A nanobody against a bacterial RNA-binding protein

The starting design was a 120-residue nanobody modelled against a largely stranded surface of an RNA-binding protein from a Paracoccaceae bacterium. It sat against that surface with its three binding loops, the CDRs, and part of its framework. Every structure and effect reported here came from a computer prediction, not a measurement.

Target sequence: MKELEHCRIDKWLWACRFFKTRSISHKVVEHGKVRLNGRKLRKPSTLLRITDVITLTRGDSVIVVRVLSLPLHRGSAKNSADWYANI

Starting nanobody: EVQLAESGGGLVEPGGSLRLSCAASGRTFGIFAMGWGRQAPGKQRELVATIFSDGDTLYVDSVKGRFTISRDNAKNTVYLQMNSLKPEDTAVYYCNAIRQIGSRYAEASWGQGTQVTVSS

Computed backbone of the complex, before any changes:
Amino acid sequence: MKELEHCRIDKWLWACRFFKTRSISHKVVEHGKVRLNGRKLRKPSTLLRITDVITLTRGDSVIVVRVLSLPLHRGSAKNSADWYANI
Amino acid sequence: EVQLAESGGGLVEPGGSLRLSCAASGRTFGIFAMGWGRQAPGKQRELVATIFSDGDTLYVDSVKGRFTISRDNAKNTVYLQMNSLKPEDTAVYYCNAIRQIGSRYAEASWGQGTQVTVSS
Repeated sequence: MKELEHCRIDKWLWACRFFKTRSISHKVVEHGKVRLNGRKLRKPSTLLRITDVITLTRGDSVIVVRVLSLPLHRGSAKNSADWYANI
Repeated sequence: EVQLAESGGGLVEPGGSLRLSCAASGRTFGIFAMGWGRQAPGKQRELVATIFSDGDTLYVDSVKGRFTISRDNAKNTVYLQMNSLKPEDTAVYYCNAIRQIGSRYAEASWGQGTQVTVSS
């Protein structure tokens, strides 16, 4: 699979299926609900790199993941789980 | 390594309260988040509450308004005040710490767990 060198955090969250739409992902970041490497983010356009650590909530889960891949497109439920590791 | 020591579990009736404590020791430099996960019988362990070094907190929806996480920074200790307990809260509760290693890595450490049982 072809990978990006950089990816916006809001797009990445949507691509990995943490949120249903890019608009939801964008708002979640703007509202300070996502942390990158321990720091709270407010800028949805913040660029991710492989090995970055993201913390967020998704309904009944507090999620801490390491970025393994930076895909160009929204993944299937099956394939998108390969793009991060729960830590 | 980070060592995590939990305490405060027990048996309570529905509607009751418990307060869990967790002390971190060892290589505690770089811890940016501490929290609590729980594992009910036959289920996967799940984080339910997290507190960050800047004081912000995260909760899963099922515990919001009932559980409060807090931290004593001087002691590297976190607490989980669990009110209005329900049978569904029955689980082994694990302390968790997330420690930054270098600029882009983090590791999670987990304690040995403390049993919380909510039944009449």

Numbering is sequential along each chain, without an antibody scheme, and all substitutions were in the binder. In CDR2, Asp54 and Asp56 formed salt bridges with target Arg35, while Phe52 lay against target Arg35 and Thr55. Phe32 in CDR1 met target Gly38, framework Leu47 met target Val62, and CDR3 reached target Val53, Val64 and Arg66.

The first trial combined Phe52Tyr, at the contact with target Arg35 and Thr55, with Tyr105Arg, where the tyrosine grazed target Thr51 and Arg66. The variant was predicted to underperform the starting design, which remained the current lead. No reliable placement emerged, so any explanation is tentative, but a new positive charge near target Arg66 may have been unfavorable.

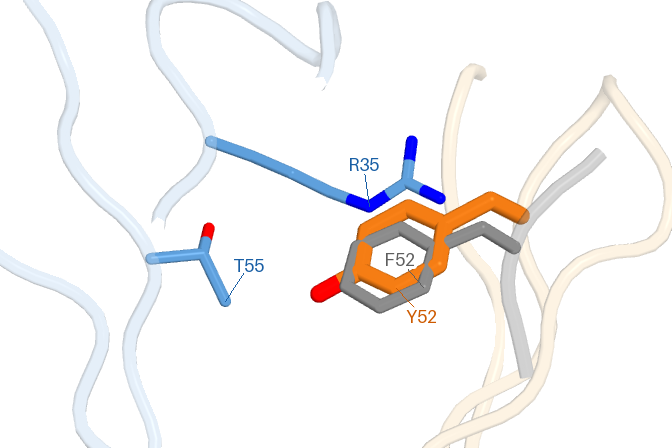
Phe52Tyr beside target Arg35 and Thr55, with the old side chain gray, the new one orange and target residues blue. The close-ups each come from a single predicted structure, whose polar contacts are dashed; the text counts only contacts that most of the models share.

Trial 2 made Leu58Gly and Ile98Asp, replacing residues that touched target Thr57 and Val64, respectively. The pair was predicted to reduce affinity greatly, and the complex could not be modelled with confidence. Removing one hydrophobic side chain and making another charged probably cost nonpolar contact.

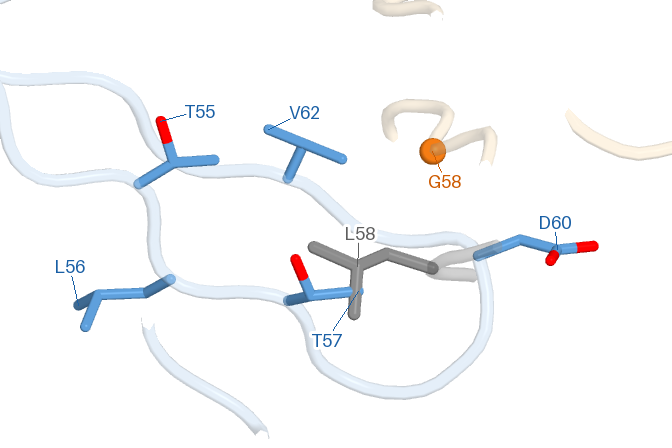
Leu58Gly with target Thr55, Leu56, Thr57, Asp60 and Val62.

Trial 3 tried Phe32Tyr, next to target Gly38, and Tyr59Asn, where the tyrosine brushed target Thr57. Modelled binding rose, and this variant became the current lead. Tyr32 touched target Asn37 as well as Gly38, while Asn59 made no lasting contact. Leu58 gained target Val62, although Ile98 lost target Val64. Tyrosine keeps the ring and adds a hydroxyl, which plausibly suited this polar loop, but either substitution could have helped.

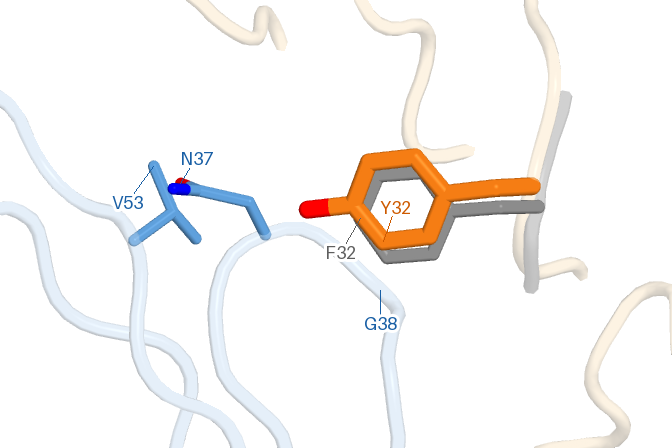
Phe32Tyr with target Asn37, Gly38 and Val53.

Trial 4 introduced Ala33Leu and Ala106Ser. Ala33 had no regular contact, while the backbone of Ala106 hydrogen-bonded to target Arg66. With both in place, the binder was predicted to outbind the current lead, and replaced it. Leu33 only skimmed target Val64, and Ser106 target Ile87. Elsewhere, Tyr32 gained a hydrogen bond to target Thr55, and framework Arg38 a salt bridge with target Asp60. The benefit may therefore have been indirect.

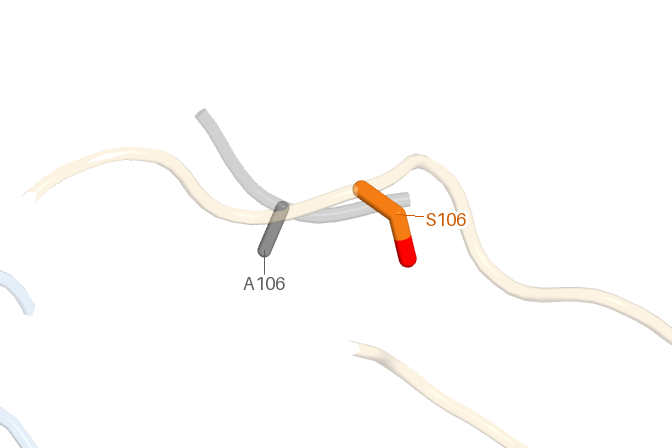
Ala106Ser, with no target residue near enough to be drawn.

Trial 5 paired Leu33Tyr, at the light contact with target Val64, with Tyr105Ser. Tyr105 had rested against target Val53 and Ile87 and hydrogen-bonded to the backbone of target Gly38. The variant's predicted binding fell short of the current lead's. Tyr33 met target Val64 more fully, but Ser105 lost touch, and the binder shifted, losing the bonds to target Thr55 and Asp60. Serine was probably too small to stand in for the ring.

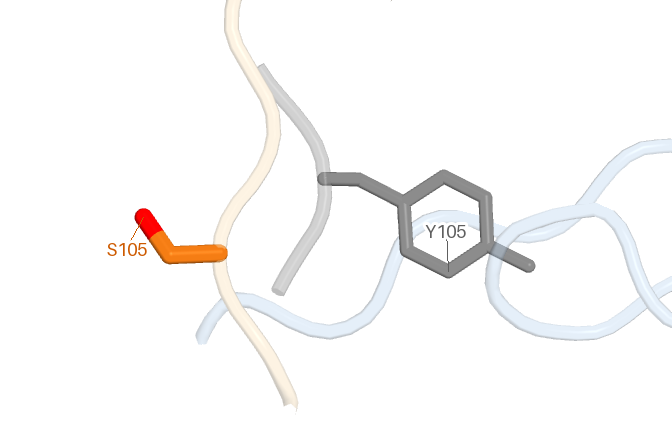
Tyr105Ser, with no target residue within drawing range.

Trial 6 made Tyr32Phe, at the residue touching target Gly38 and bonded to target Thr55, and Leu58Tyr, where leucine met target Leu56, Thr57 and Val62. This was a strongly affinity-reducing change in the prediction. Phe32 lay against target Asn37 and Gly38 but had no hydroxyl to offer Thr55, and Tyr58 kept only target Thr57. The binder moved and lost its salt bridge to target Asp60. A rigid ring may have fitted position 58 poorly.

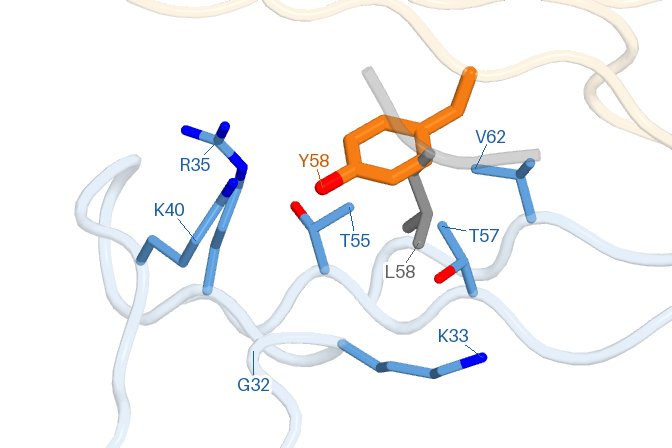
Leu58Tyr with target Lys33, Arg35, Thr55, Thr57 and Val62 among the residues drawn.

Trial 7 tried Thr50Phe, against target Val62, and Ser103Asn, at a position without a stable contact. Computed binding dropped sharply. Phe50 still touched target Val62 and Asn103 found no partner, but the binder repositioned and lost the salt bridge to target Asp60. The larger ring may have crowded a space that threonine already filled.

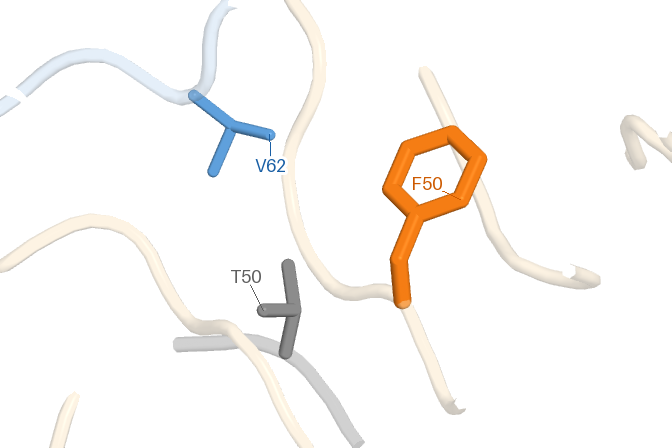
Thr50Phe with target Val62.

Trial 8 introduced Tyr32Ile and Tyr105Asn, removing one tyrosine that met target Gly38 and Thr55 and another that met target Gly38, Val53 and Ile87. The binder was expected to underperform the current lead by a wide margin. Ile32 touched target Asn37, Gly38 and Val53 but could not bond to Thr55, while Asn105 only grazed target Thr51. The binder shifted again, probably because neither replacement offered both a broad ring and a hydrogen bond.

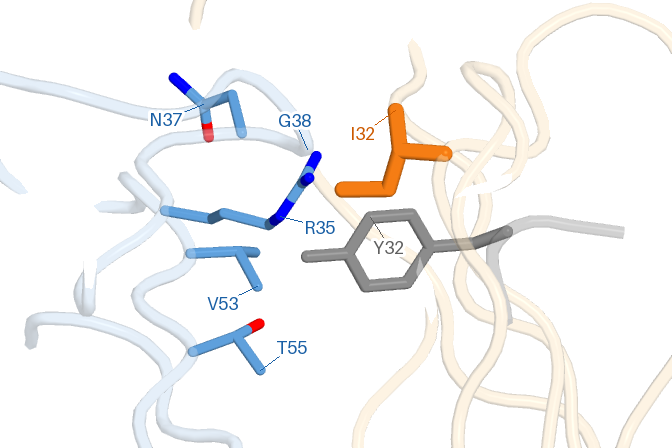
Tyr32Ile with target Arg35, Asn37, Gly38, Val53 and Thr55.

Trial 9 combined Asp54Ser, removing a salt bridge to target Arg35, with Gln100Val, where glutamine brushed target Asn37 and Gly38. The variant was predicted to outperform the current lead and took its place. Ser54 lightly touched target Gly38, and Val100 target Val53, Arg66 and Ile87. Tyr32 gained contact with target Asn37 and Val53 and a hydrogen bond to the Gly38 backbone, while Tyr105 gave up Val53 and that same backbone bond. The smaller Val100 may have left Tyr32 room to settle. The salt bridge from Asp54 appeared dispensable in this setting.

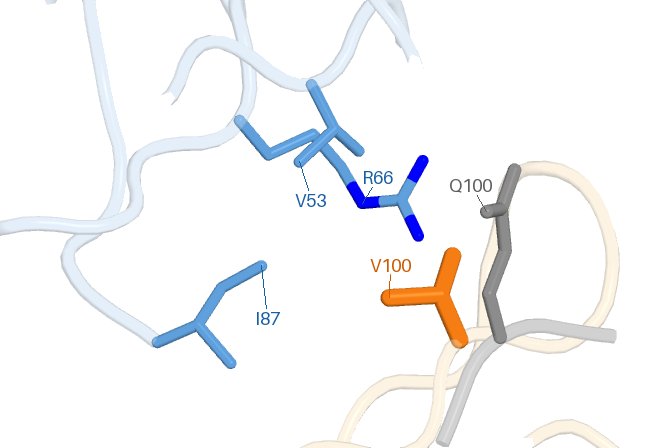
Gln100Val with target Val53, Arg66 and Ile87.

Trial 10 made Asp56Gly and Gly102Arg. Asp56 had a salt bridge to target Arg35, and the backbone of Gly102 bonded to target Arg66. The pair was predicted to weaken binding greatly, and the binder's position became uncertain. Losing the remaining acid at target Arg35 and adding a positive charge near target Arg66 were both plausible causes.

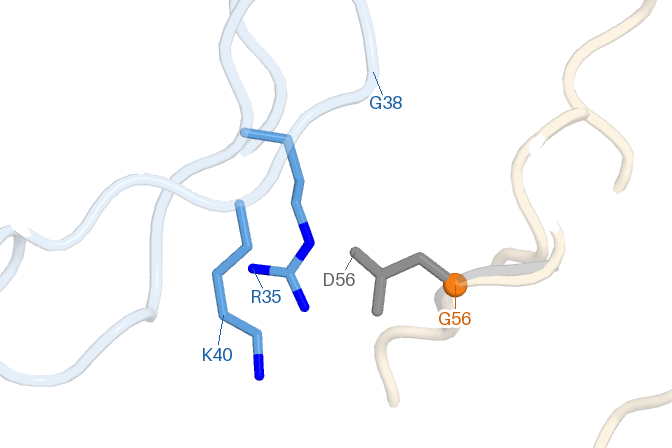
Asp56Gly with target Arg35, Gly38 and Lys40.

Trial 11 tried Ser54Arg, at the slight contact with target Gly38, and Thr57Asn, at a backbone hydrogen bond with target Arg35. Modelled binding fell steeply, with no dependable arrangement of the complex. Having held aspartate and serine, position 54 may have been unable to take a long, positive side chain near this basic part of the target.

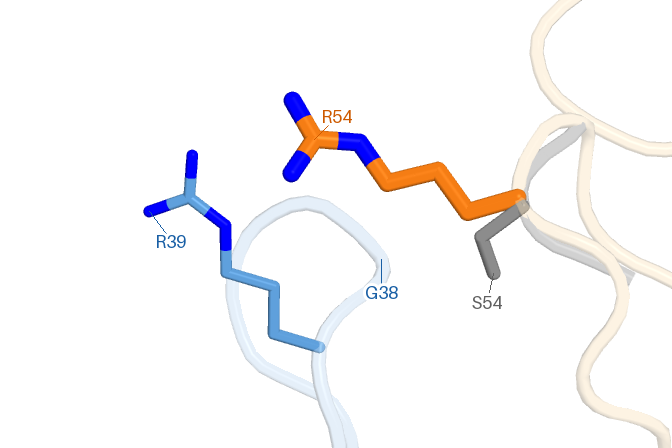
Ser54Arg with target Gly38 and Arg39.

Trial 12 introduced Asp56Pro, at the salt bridge with target Arg35, and Ser106Gly, at a contact with target Ile87. The binder was predicted to trail the current lead badly and could not be placed reliably. Like glycine, proline cannot pair with arginine, suggesting that the charge of Asp56 mattered, although both trials carried a second substitution.

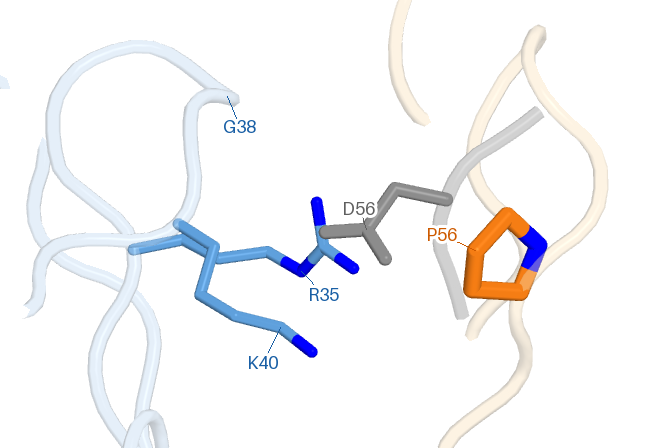
Asp56Pro with target Arg35, Gly38 and Lys40.

Trial 13 paired Tyr32Asn with Ile98Tyr. Tyr32 touched target Asn37, Gly38 and Val53 and bonded to target Gly38 and Thr55, while Ile98 met target Val64 and Ile87. Predicted binding was far below the current lead's. Tyr98 kept both contacts and added a hydrogen bond to the backbone of target Ile87, but Asn32 merely grazed target Gly38, and the salt bridge to target Asp60 disappeared. Asparagine probably lacked the reach and surface of tyrosine.

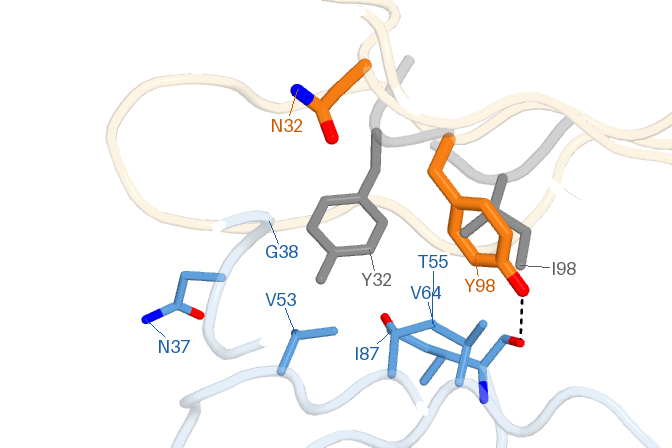
Tyr32Asn and Ile98Tyr with target Asn37, Gly38, Val53, Thr55, Val64 and Ile87.

Trial 14 made Leu58Met and Glu107Ile. Leu58 lay against target Arg35, Thr55, Leu56 and Thr57, and Glu107 brushed target Ile87. The change was computed to enhance affinity, giving a new current lead. Met58 kept the leucine's contacts and also reached target Val62, while Ile107 remained peripheral. A flexible hydrophobic chain may have followed the strands better than glycine, leucine or tyrosine, though removing the glutamate could also have contributed.

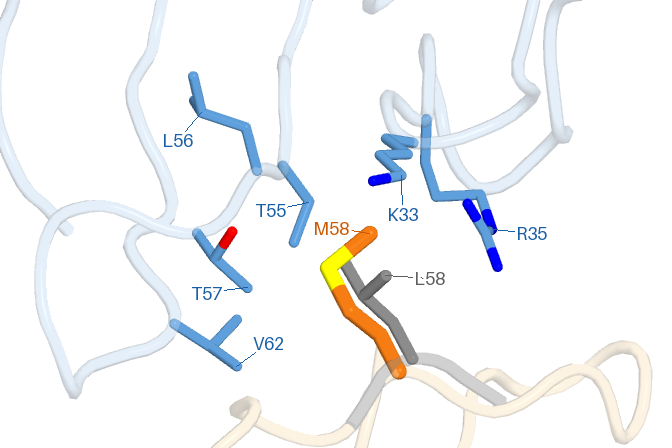
Leu58Met with target Lys33, Arg35, Thr55, Leu56, Thr57 and Val62.

Trial 15 tried Arg104Ile, where arginine skimmed target Arg66, and Ser106Tyr, next to target Ile87. Predicted binding dropped markedly. The backbone of Ile104 bonded to target Arg66, and Tyr106 touched target Val53 and Ile87. However, Tyr105 lost its backbone bond to target Arg66, and Ser103 its contact with target Thr51. The substitutions may have disturbed how CDR3 lay.

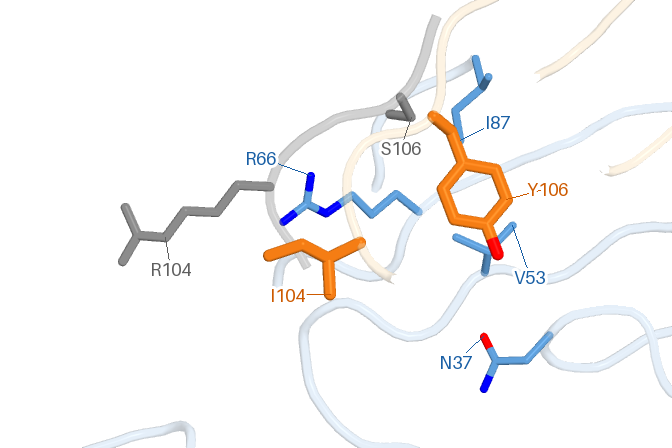
Ser106Tyr and Arg104Ile with target Asn37, Val53, Arg66 and Ile87.

Trial 16 introduced Ile98Thr, against target Val64 and Ile87, and Ser103Thr, where serine touched target Thr51 and made a backbone bond to target Arg66. The binder was expected to bind much more weakly than the current lead. Thr98 only brushed target Ile87, Thr103 made its backbone bond to target Thr51 instead, and binder Thr57 lost its bond to target Arg35. Like aspartate, threonine was probably too small and polar for position 98.

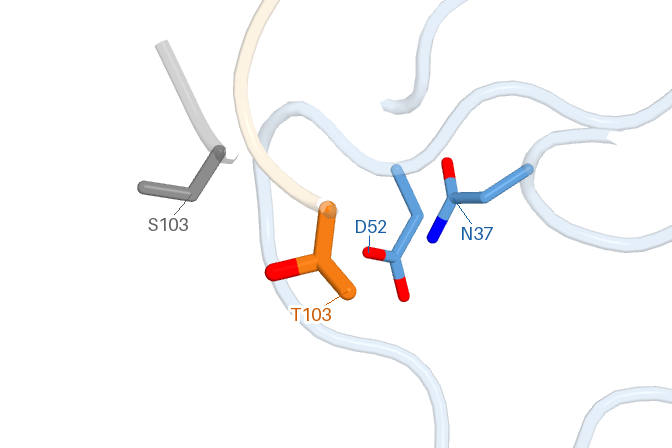
Ser103Thr with target Asn37 and Asp52.

Trial 17 combined Arg104Leu, at the faint contact with target Arg66, with Ser106Val, beside target Ile87. The variant was predicted to underperform the current lead greatly. Val106 touched target Arg66 and Ile87, and the backbone bond to Arg66 again moved from residue 105 to residue 104. This repeated trial 15, without revealing whether the loss of arginine or of serine was responsible.

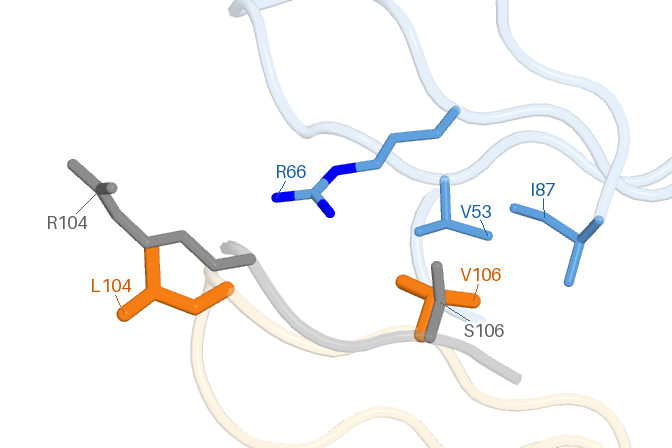
Ser106Val and Arg104Leu with target Val53, Arg66 and Ile87.

Trial 18 made Tyr32Leu and Ala108Pro. Tyr32 spanned target Asn37, Gly38, Val53 and Val64, with hydrogen bonds to Gly38 and Thr55, while Ala108 grazed target Ile87. The pair cut computed affinity sharply. Pro108 met target Ile87 more closely, but Leu32 kept only a faint contact with target Gly38, and Ser103 and Tyr105 lost their backbone bonds to target Arg66. Leucine probably could not replace the tyrosine's ring and hydroxyl, and proline may have constrained CDR3.

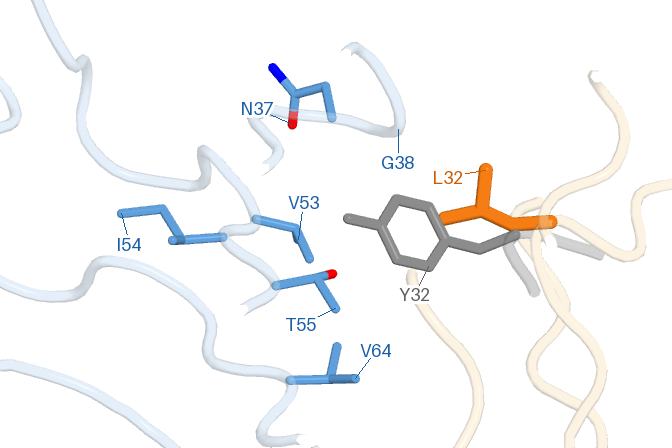
Tyr32Leu with target Asn37, Gly38, Val53, Ile54, Thr55 and Val64.

The best design overall came from trial 14 and carried Phe32Tyr, Ala33Leu, Asp54Ser, Leu58Met, Tyr59Asn, Gln100Val, Ala106Ser and Glu107Ile. It was predicted to bind far better than the start, with a confidently modelled interface.

Final nanobody: EVQLAESGGGLVEPGGSLRLSCAASGRTFGIYLMGWGRQAPGKQRELVATIFSSGDTMNVDSVKGRFTISRDNAKNTVYLQMNSLKPEDTAVYYCNAIRVIGSRYSIASWGQGTQVTVSS

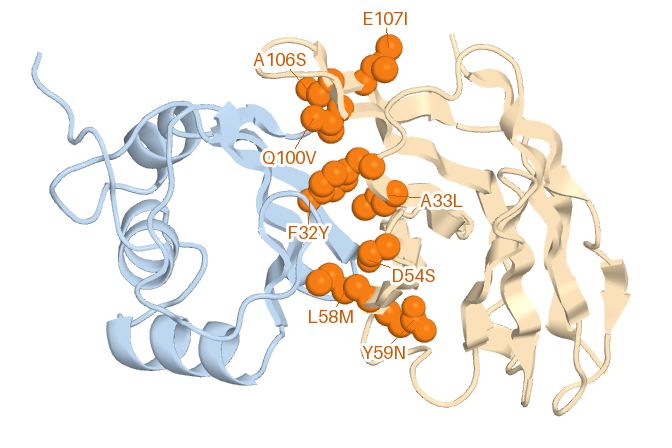
The whole final complex, with the target pale blue, the binder pale orange and side chains that differ from the start as orange spheres.

Because substitutions came in pairs, the preferences at single positions are inferences. The predictions favored tyrosine at binder position 32, its ring covering target Asn37, Gly38, Val53 and Val64 and its hydroxyl available for hydrogen bonding. Around target Arg35, they favored the charge of Asp56, the ring of Phe52 and a small residue at 54. Along the target strands, they favored flexible, hydrophobic Met58 and compact Thr50, with framework Leu47 against target Val62 and framework Arg38 paired with target Asp60. In CDR3, they favored aliphatic Ile98 and Val100 against target Val64, Ile87 and Val53, along with small Ser106 and the backbone bonds from Ser103 and Tyr105 to target Arg66. The predictions disfavored replacing Tyr32, Asp56, Ile98 or Tyr105, putting rings at 50 or 58, adding arginine near the target's own arginines, and making 104 and 106 hydrophobic together.